Scientist: The target is the ATP-cone domain of the transcriptional repressor NrdR from Limosilactobacillus reuteri.

Target sequence: LLVIKKDGTRQEFSRQKILNGIVRSAEKRPVSMERLTKIADKVEKQIRSIGESEVSSQIIGKFVMNELKGVDEIAYIRFASVYRQFKDVDA

Starting nanobody: EVQLVESGGGQVETGGSLRLSCQASGSTDDIEFVAWFRQRPGKEREFVATIRVSDGSTTYGSSVKGRFTISRDNAKSTVYLQMNSLKPEDTAVYYCYALPGLRGSWGQGTQVTVSS

Folding the sequences together gives this model.
Amino acid sequence: LLVIKKDGTRQEFSRQKILNGIVRSAEKRPVSMERLTKIADKVEKQIRSIGESEVSSQIIGKFVMNELKGVDEIAYIRFASVYRQFKDVDA
Amino acid sequence: EVQLVESGGGQVETGGSLRLSCQASGSTDDIEFVAWFRQRPGKEREFVATIRVSDGSTTYGSSVKGRFTISRDNAKSTVYLQMNSLKPEDTAVYYCYALPGLRGSWGQGTQVTVSS
């Protein structure tokens, strides 16, 4: 499963990279690691259910933000601000 | 697409006040949140405050609660950050950010410098 970044480059999908971004966004927030891990698991499941070999990083970001919005608004806002930077970084 | 322009930054003494403005233009009808972030020297951007457009509810970062107030003009397009009791550690570039926006609807930033 490949992730298509905004600049057209491709990277292998990494659940750990998604989880790391979620954990950083929820730093100092009252949200357990167990709950953050479940978000990452749910997002991976949603991505794989699309049934395609490639997915855009924008779709991944939307799935994460949708889950975070229902869990913690500040973590959601921080993720949105950092996840764009992640997509803009070469690699 | 949303365009954001910050203004109101400057130099002020410890204990002083400043009011920052964030003026939004373009496709503003679907904005859910407007937030202020800041980047202190040598640090990553950090959350400062946010206002939810639908009901005006506000949330603050712990380092600024009780000193900063975020508000929104009903005429839409402008969000303010009233900064009171400023400290040297509030020195930073302050950025406005609008959500939703995966492209990073950021302004260019406005410098705030608090001297002792």

All the structures and binding effects we discuss come from computation rather than measurement.

Numbering sequentially along each chain, in which direction do the binder changes Thr50→Ser, Pro100→Val and Leu102→Tyr push binding?

Colleague: Upward, by prediction, so all three carry forward. In the CDR3 loop, Leu102 only grazes the target, whereas Tyr102 rests against the target's Lys62, Met65 and Asn66 and hydrogen-bonds to Asn66. A ring with a hydroxyl suits that partly polar patch. In CDR2, Ser50 loosens contact with the target's Ile77, while position 100 makes no lasting contact either way. Tyrosine is a plausible contributor, but this round cannot separate the three.

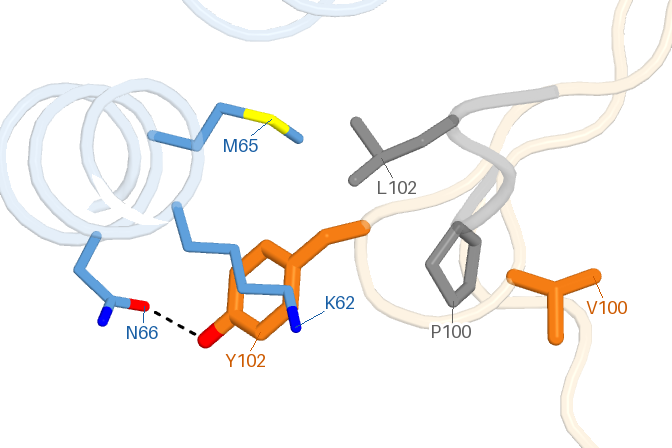
Leu102→Tyr and Pro100→Val near the target's Lys62, Met65 and Asn66, with the old binder laid onto the new pose, old side chains gray, new ones orange and target residues blue. Only one of the repeated predictions is pictured each time, with dashes for its possible hydrogen bonds; a bond that most other predictions lack is treated as absent in the text.

Scientist: We are deciding what to keep, so should a variant with Phe33→Lys, Arg52→Asn and Tyr97→Ser bind worse than the best design so far?

Colleague: Yes, it is predicted to bind far worse. Beforehand, Phe33 in CDR1 lies against the target's Glu73, Tyr76 and Ile77, Arg52 in CDR2 forms a salt bridge with that glutamate, and Tyr97 in CDR3 hydrogen-bonds to the backbone of the target's Ala80. The variant cannot be placed reliably, so its contacts are unknown. Losing either ring or the charge pair could be responsible.

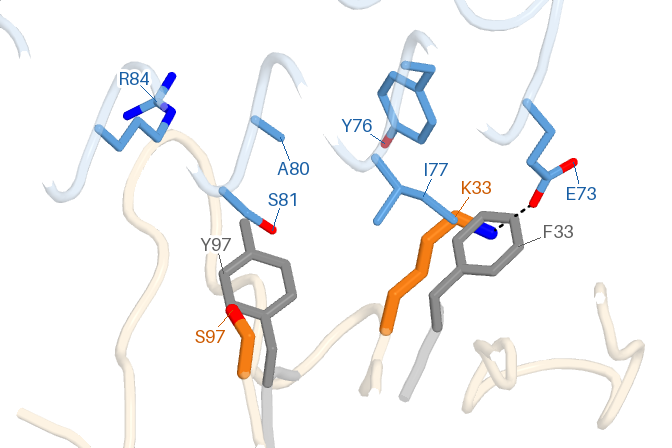
Phe33→Lys and Tyr97→Ser, with the target's Glu73, Tyr76, Ile77, Ala80 and Ser81.

Scientist: Can you determine whether binding rises after Tyr97→Arg alone?

Colleague: Predicted binding falls steeply. Besides its backbone hydrogen bond, the tyrosine presses against the target's Ser81. Arginine can donate hydrogen bonds too, yet no dependable pose emerges. I infer that a flexible, charged chain is a poor substitute for a ring holding its hydroxyl in place.

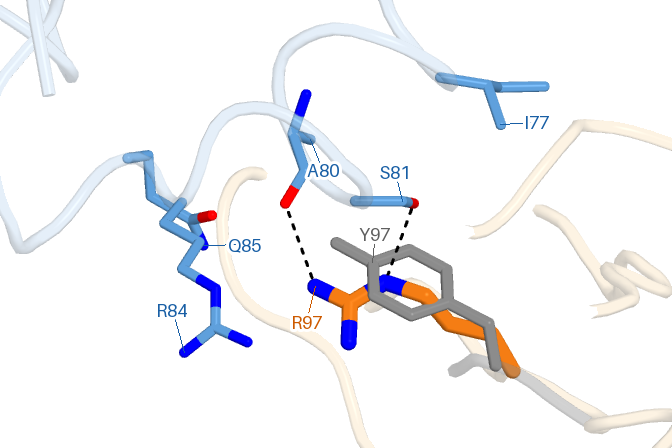
Tyr97→Arg, with the target's Ile77, Ala80, Ser81, Arg84 and Gln85.

Scientist: Could Tyr97→Asn, Leu99→Tyr and Tyr102→Leu weaken the interaction?

Colleague: Yes, they are expected to weaken it greatly. Both of CDR3's hydrogen-bonding tyrosines go, and a bulkier ring replaces Leu99, which sits against the target's Met65, Tyr76 and Ala80. Lost bonds or crowding could explain it, but the new arrangement is too uncertain to tell.

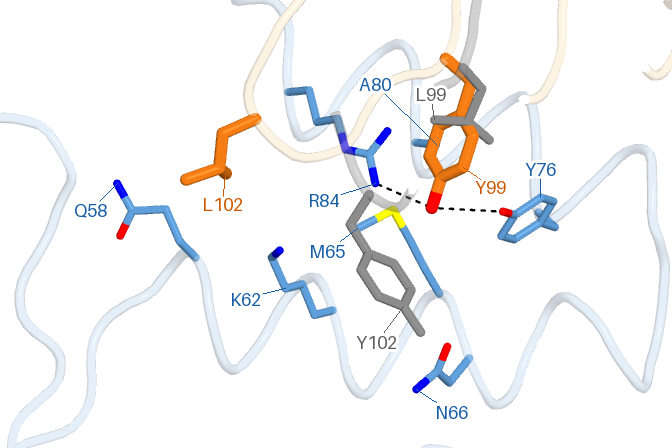
Leu99→Tyr and Tyr102→Leu, with the target's Lys62, Met65, Asn66, Tyr76 and Ala80.

Scientist: Explain what Phe33→Val, Arg52→His and Gly104→Lys do to binding.

Colleague: They impair predicted binding and leave no trustworthy pose. Valine offers less packing surface than phenylalanine, and histidine, shorter and mostly neutral, is a poorer partner than arginine for the target's Glu73. Lysine adds a positive charge where the binder's Gly104 brushes the target's Arg84. Any of these might contribute.

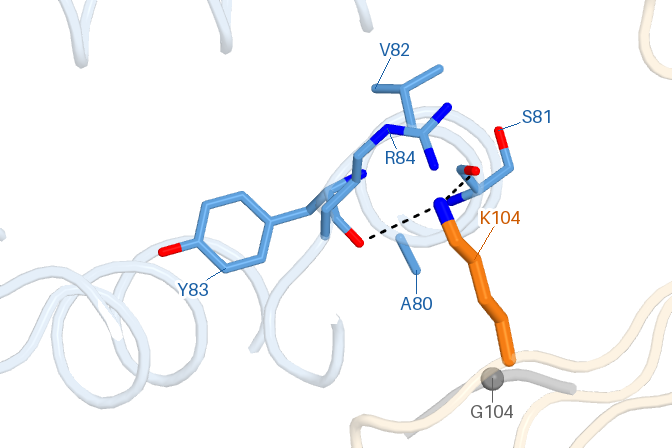
Gly104→Lys, with the target's residues from Ala80 to Arg84.

Scientist: In which direction does Phe33→Met push binding?

Colleague: Sharply downward in the prediction. Methionine is still hydrophobic, but the binder no longer settles convincingly on the target. This suggests that the surface around the target's Tyr76 and Ile77 favors a flat, rigid ring, and that being nonpolar is not enough.

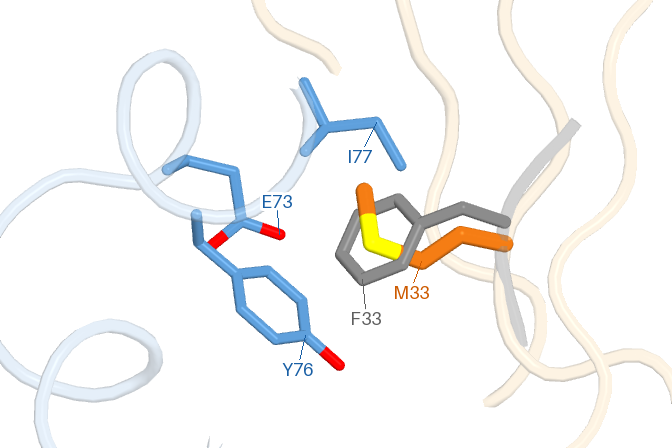
Phe33→Met, with the target's Glu73, Tyr76 and Ile77.

Scientist: Should the variant with Leu99→Gln, Gly101→Ile and Tyr102→Phe bind worse than the best design so far?

Colleague: Yes, far worse, as computed. Glutamine makes a nonpolar contact polar, isoleucine adds bulk where Gly101 skims the target's Met65 and Tyr76, and phenylalanine lacks a hydroxyl to offer the target's Asn66. With simultaneous changes and no reliable placement, I cannot single one out.

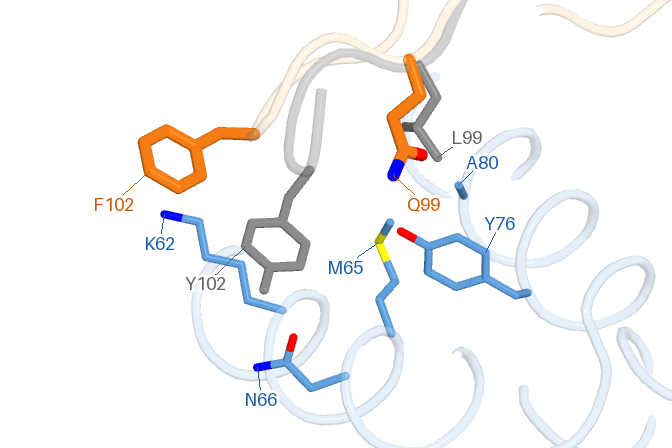
Tyr102→Phe and Leu99→Gln laid onto the earlier design's pose, with the target's Lys62, Met65, Asn66, Tyr76 and Ala80.

Scientist: Does binding rise after Gly104→Arg?

Colleague: No, modelled binding drops a long way. The glycine makes only glancing contact with the target's Arg84, and the variant's contacts cannot be established. Another arginine might repel that residue or crowd the site, or the loop may need glycine's backbone freedom.

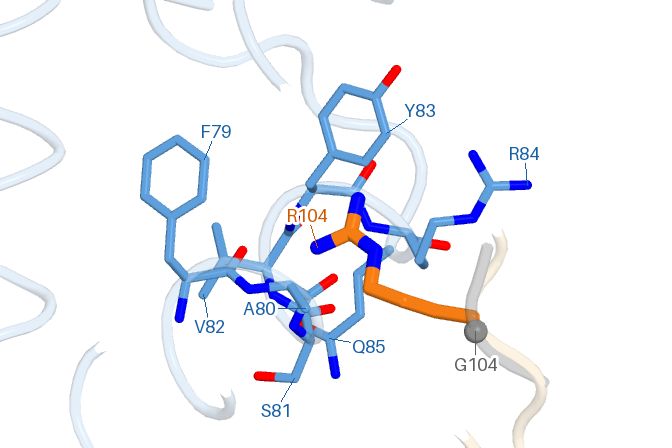
Gly104→Arg laid onto the earlier design's pose, with the target's residues from Phe79 to Gln85.

Scientist: Could Gly104→Lys by itself weaken the interaction?

Colleague: Yes, it is predicted to weaken it severely, again without a credible pose. Both long, positive replacements fare badly near the target's Arg84, though that does not distinguish charge from size or loop shape. The earlier combination containing this lysine loses less, which the contacts do not explain.

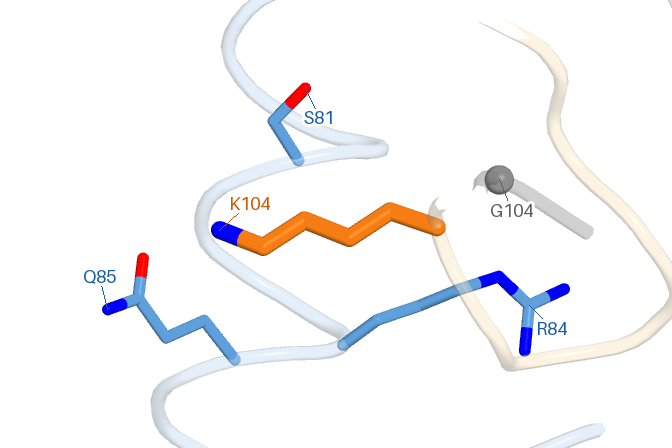
Gly104→Lys, with the target's Ser81, Arg84 and Gln85.

Scientist: What does Thr28→Ile do to binding?

Colleague: It enhances predicted binding and joins the best design so far. Neither residue at this CDR1 position stays in contact with the target. Elsewhere, the binder's Glu32 gains packing against the target's Tyr76, while the binder's Arg103 loses it against the target's Arg84. An indirect adjustment of the loop is possible, but the contacts give no clear reason.

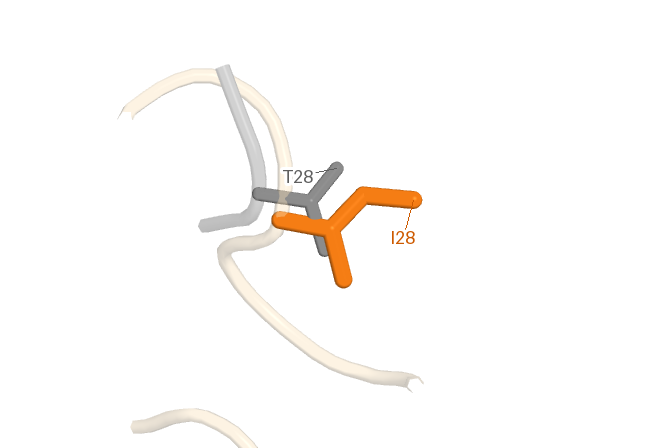
Thr28→Ile, with no target residue close enough to draw.

Scientist: Which way does Asp55→Arg push binding?

Colleague: Upward, according to the prediction, so it is kept too. This CDR2 position has no persistent target contact before or after. However, the binder's Phe33 now reaches the target's Ala80 and its Arg52 leans on the target's Lys69, while its Glu32 lets go of the target's Tyr76. Reversing the charge may shift the loops or alter longer-range electrostatics, though that is inference.

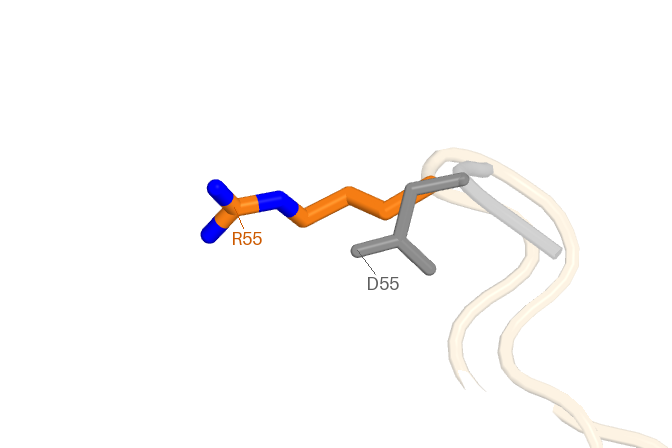
Asp55→Arg, with no target residue near enough to show.

Scientist: Should the Ser50→Thr variant bind worse than the best design so far?

Colleague: Yes, it is expected to bind worse, so serine stays. Serine lightly touches the target's Glu73 and Ile77, while threonine, with its extra methyl group, restores packing against that isoleucine. More contact is therefore not automatically better. Perhaps the smaller residue lets its neighbors sit more comfortably. This round isolates one of the first changes and supports it, at least in the present design.

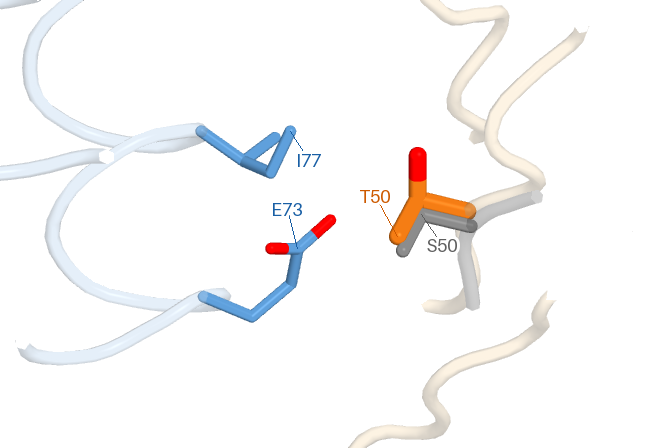
Ser50→Thr, with the target's Glu73 and Ile77.

Scientist: Determine whether binding rises after Phe33→Gly, Thr59→Gln and Leu99→Met.

Colleague: No, computed binding falls heavily. Glycine removes the ring covering the target's Tyr76, Ile77 and Ala80. The other changes put longer, more flexible chains where Thr59 meets the target's Glu73 and Ile74 and where Leu99 meets its Ala80. The new pose is unresolved. Losing the ring fits earlier rounds, but the other two may share the blame.

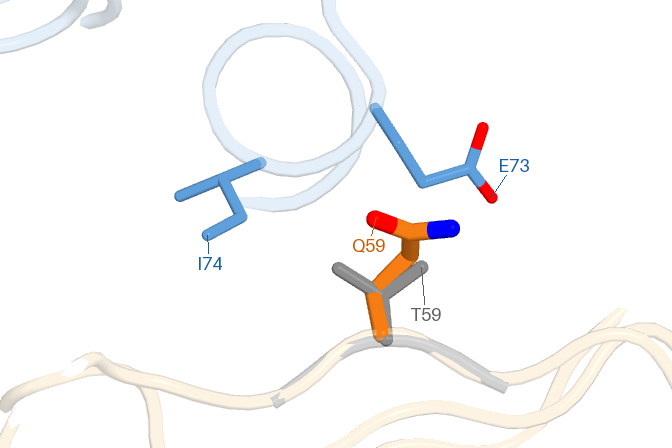
Thr59→Gln laid onto the earlier design's pose, with the target's Glu73 and Ile74.

Scientist: Could Gly101→Asp weaken the interaction?

Colleague: Unlikely; predicted binding stays similar, and the change is not adopted. In this design, neither glycine nor aspartate at this CDR3 position holds a contact with the target, so the added carboxylate may simply face water.

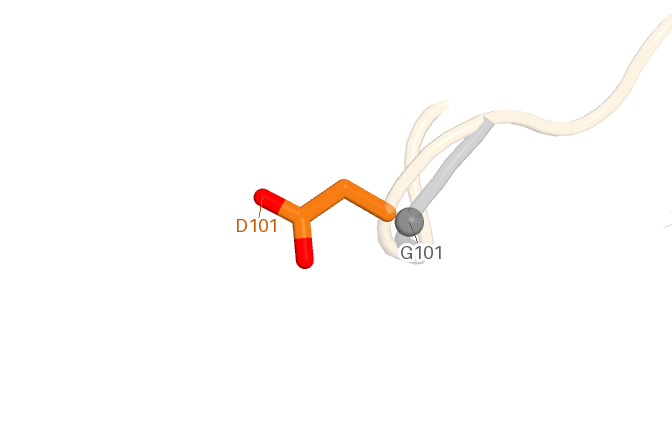
Gly101→Asp, with no target residue within drawing range.

Scientist: Explain what Ser57→Thr does to binding.

Colleague: It leaves modelled binding about the same, and serine is retained. Neither side chain at this CDR2 position steadily engages the target. The extra methyl group that matters at position 50 presumably has little to help or hinder here.

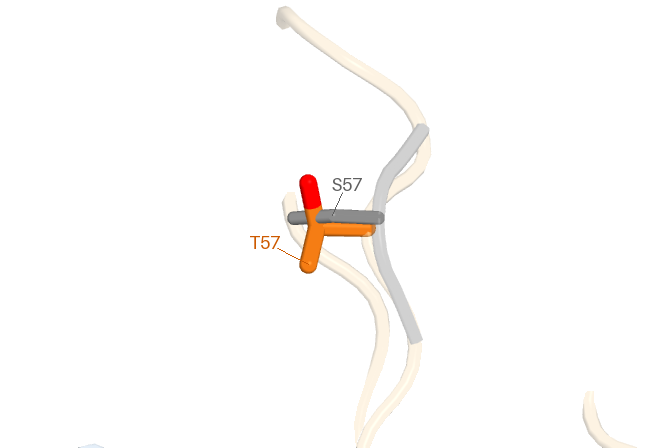
Ser57→Thr, with no target residue close enough to appear.

Scientist: In which direction does Glu32→Leu push binding?

Colleague: Far downward, by prediction. Glu32 in CDR1 forms a salt bridge with the target's Lys69. Leucine cannot pair with that charge, and the binder's placement becomes uncertain. The likely lesson is that this lysine favors an acidic partner.

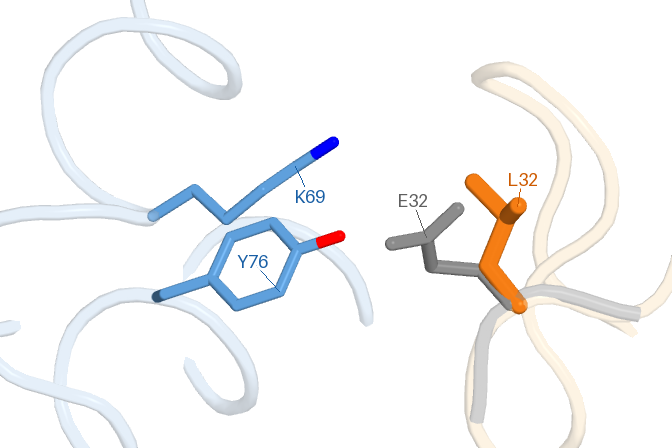
Glu32→Leu laid onto the earlier design's pose, with the target's Lys69 and Tyr76.

Scientist: Should the variant with only Tyr97→Asn bind worse than the best design so far?

Colleague: Yes, it is predicted to be far worse. Asparagine hydrogen-bonds to the target's Ser81, but gives up tyrosine's packing there and its bond to the Ala80 backbone. The binder's Phe33, Phe37 and Phe47 also lose contact with the target's Ala80, Ser81 and Ile77, respectively. New CDR1 contacts with the target's Glu73 and Tyr76 do not compensate. Tyrosine seems to help seat the surrounding aromatic surface.

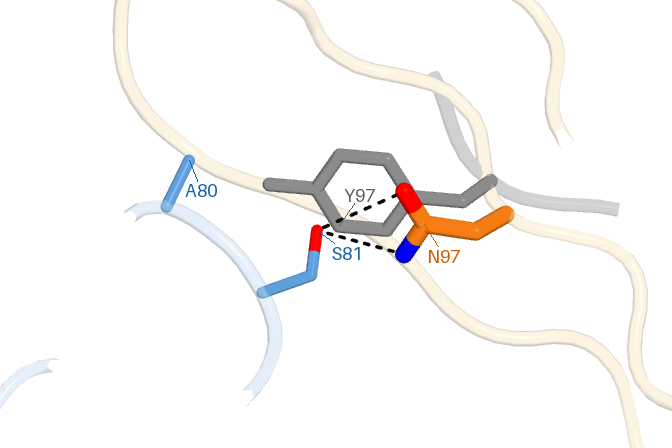
Tyr97→Asn, with the target's Ala80 and Ser81.

Scientist: Which design comes out best overall?

Colleague: The one carrying Thr28→Ile, Thr50→Ser, Asp55→Arg, Pro100→Val and Leu102→Tyr. Its predicted binding is far better than the starting nanobody's, with moderate confidence in the modelled interface.

Final sequence: EVQLVESGGGQVETGGSLRLSCQASGSIDDIEFVAWFRQRPGKEREFVASIRVSRGSTTYGSSVKGRFTISRDNAKSTVYLQMNSLKPEDTAVYYCYALVGYRGSWGQGTQVTVSS

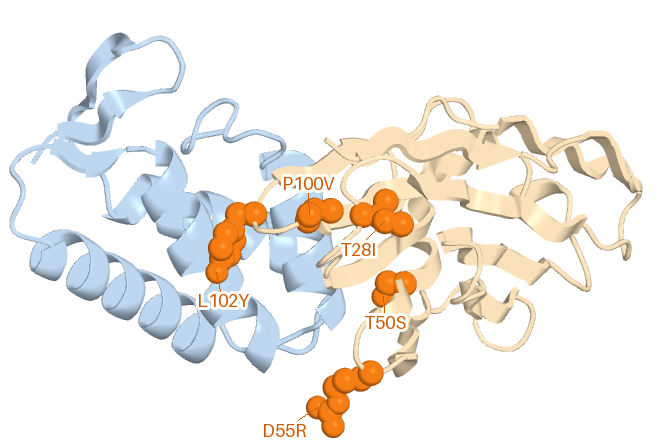
The whole final complex, with the target pale blue, the binder pale orange and side chains that differ from the start as orange spheres.

Scientist: What does this target want from a binder?

Colleague: The predictions favor aromatic cover over the target's helical surface around Ile74, Tyr76, Ile77, Ala80 and Ser81. The binder supplies Phe33 and Tyr97, both supported by single changes, along with framework residues Phe37, Phe47 and Trp106, which are never varied. Its Thr59 and Leu99 add smaller packing contacts.

Beside that surface, they favor complementary charges: binder Glu32 for target Lys69, and binder Arg52 for target Glu73. The binder's Tyr102 extends the interface to the target's Lys62, Met65 and Asn66. Positions 52, 59, 99 and 102 change only in combinations, so their individual needs are less certain.

The predictions also prefer a small serine at binder position 50, and Ile28 and Arg55 away from direct contact. They argue against replacing the rings at 33 and 97, removing the acid at 32, or putting a long, positive side chain in place of Gly104 near the target's Arg84.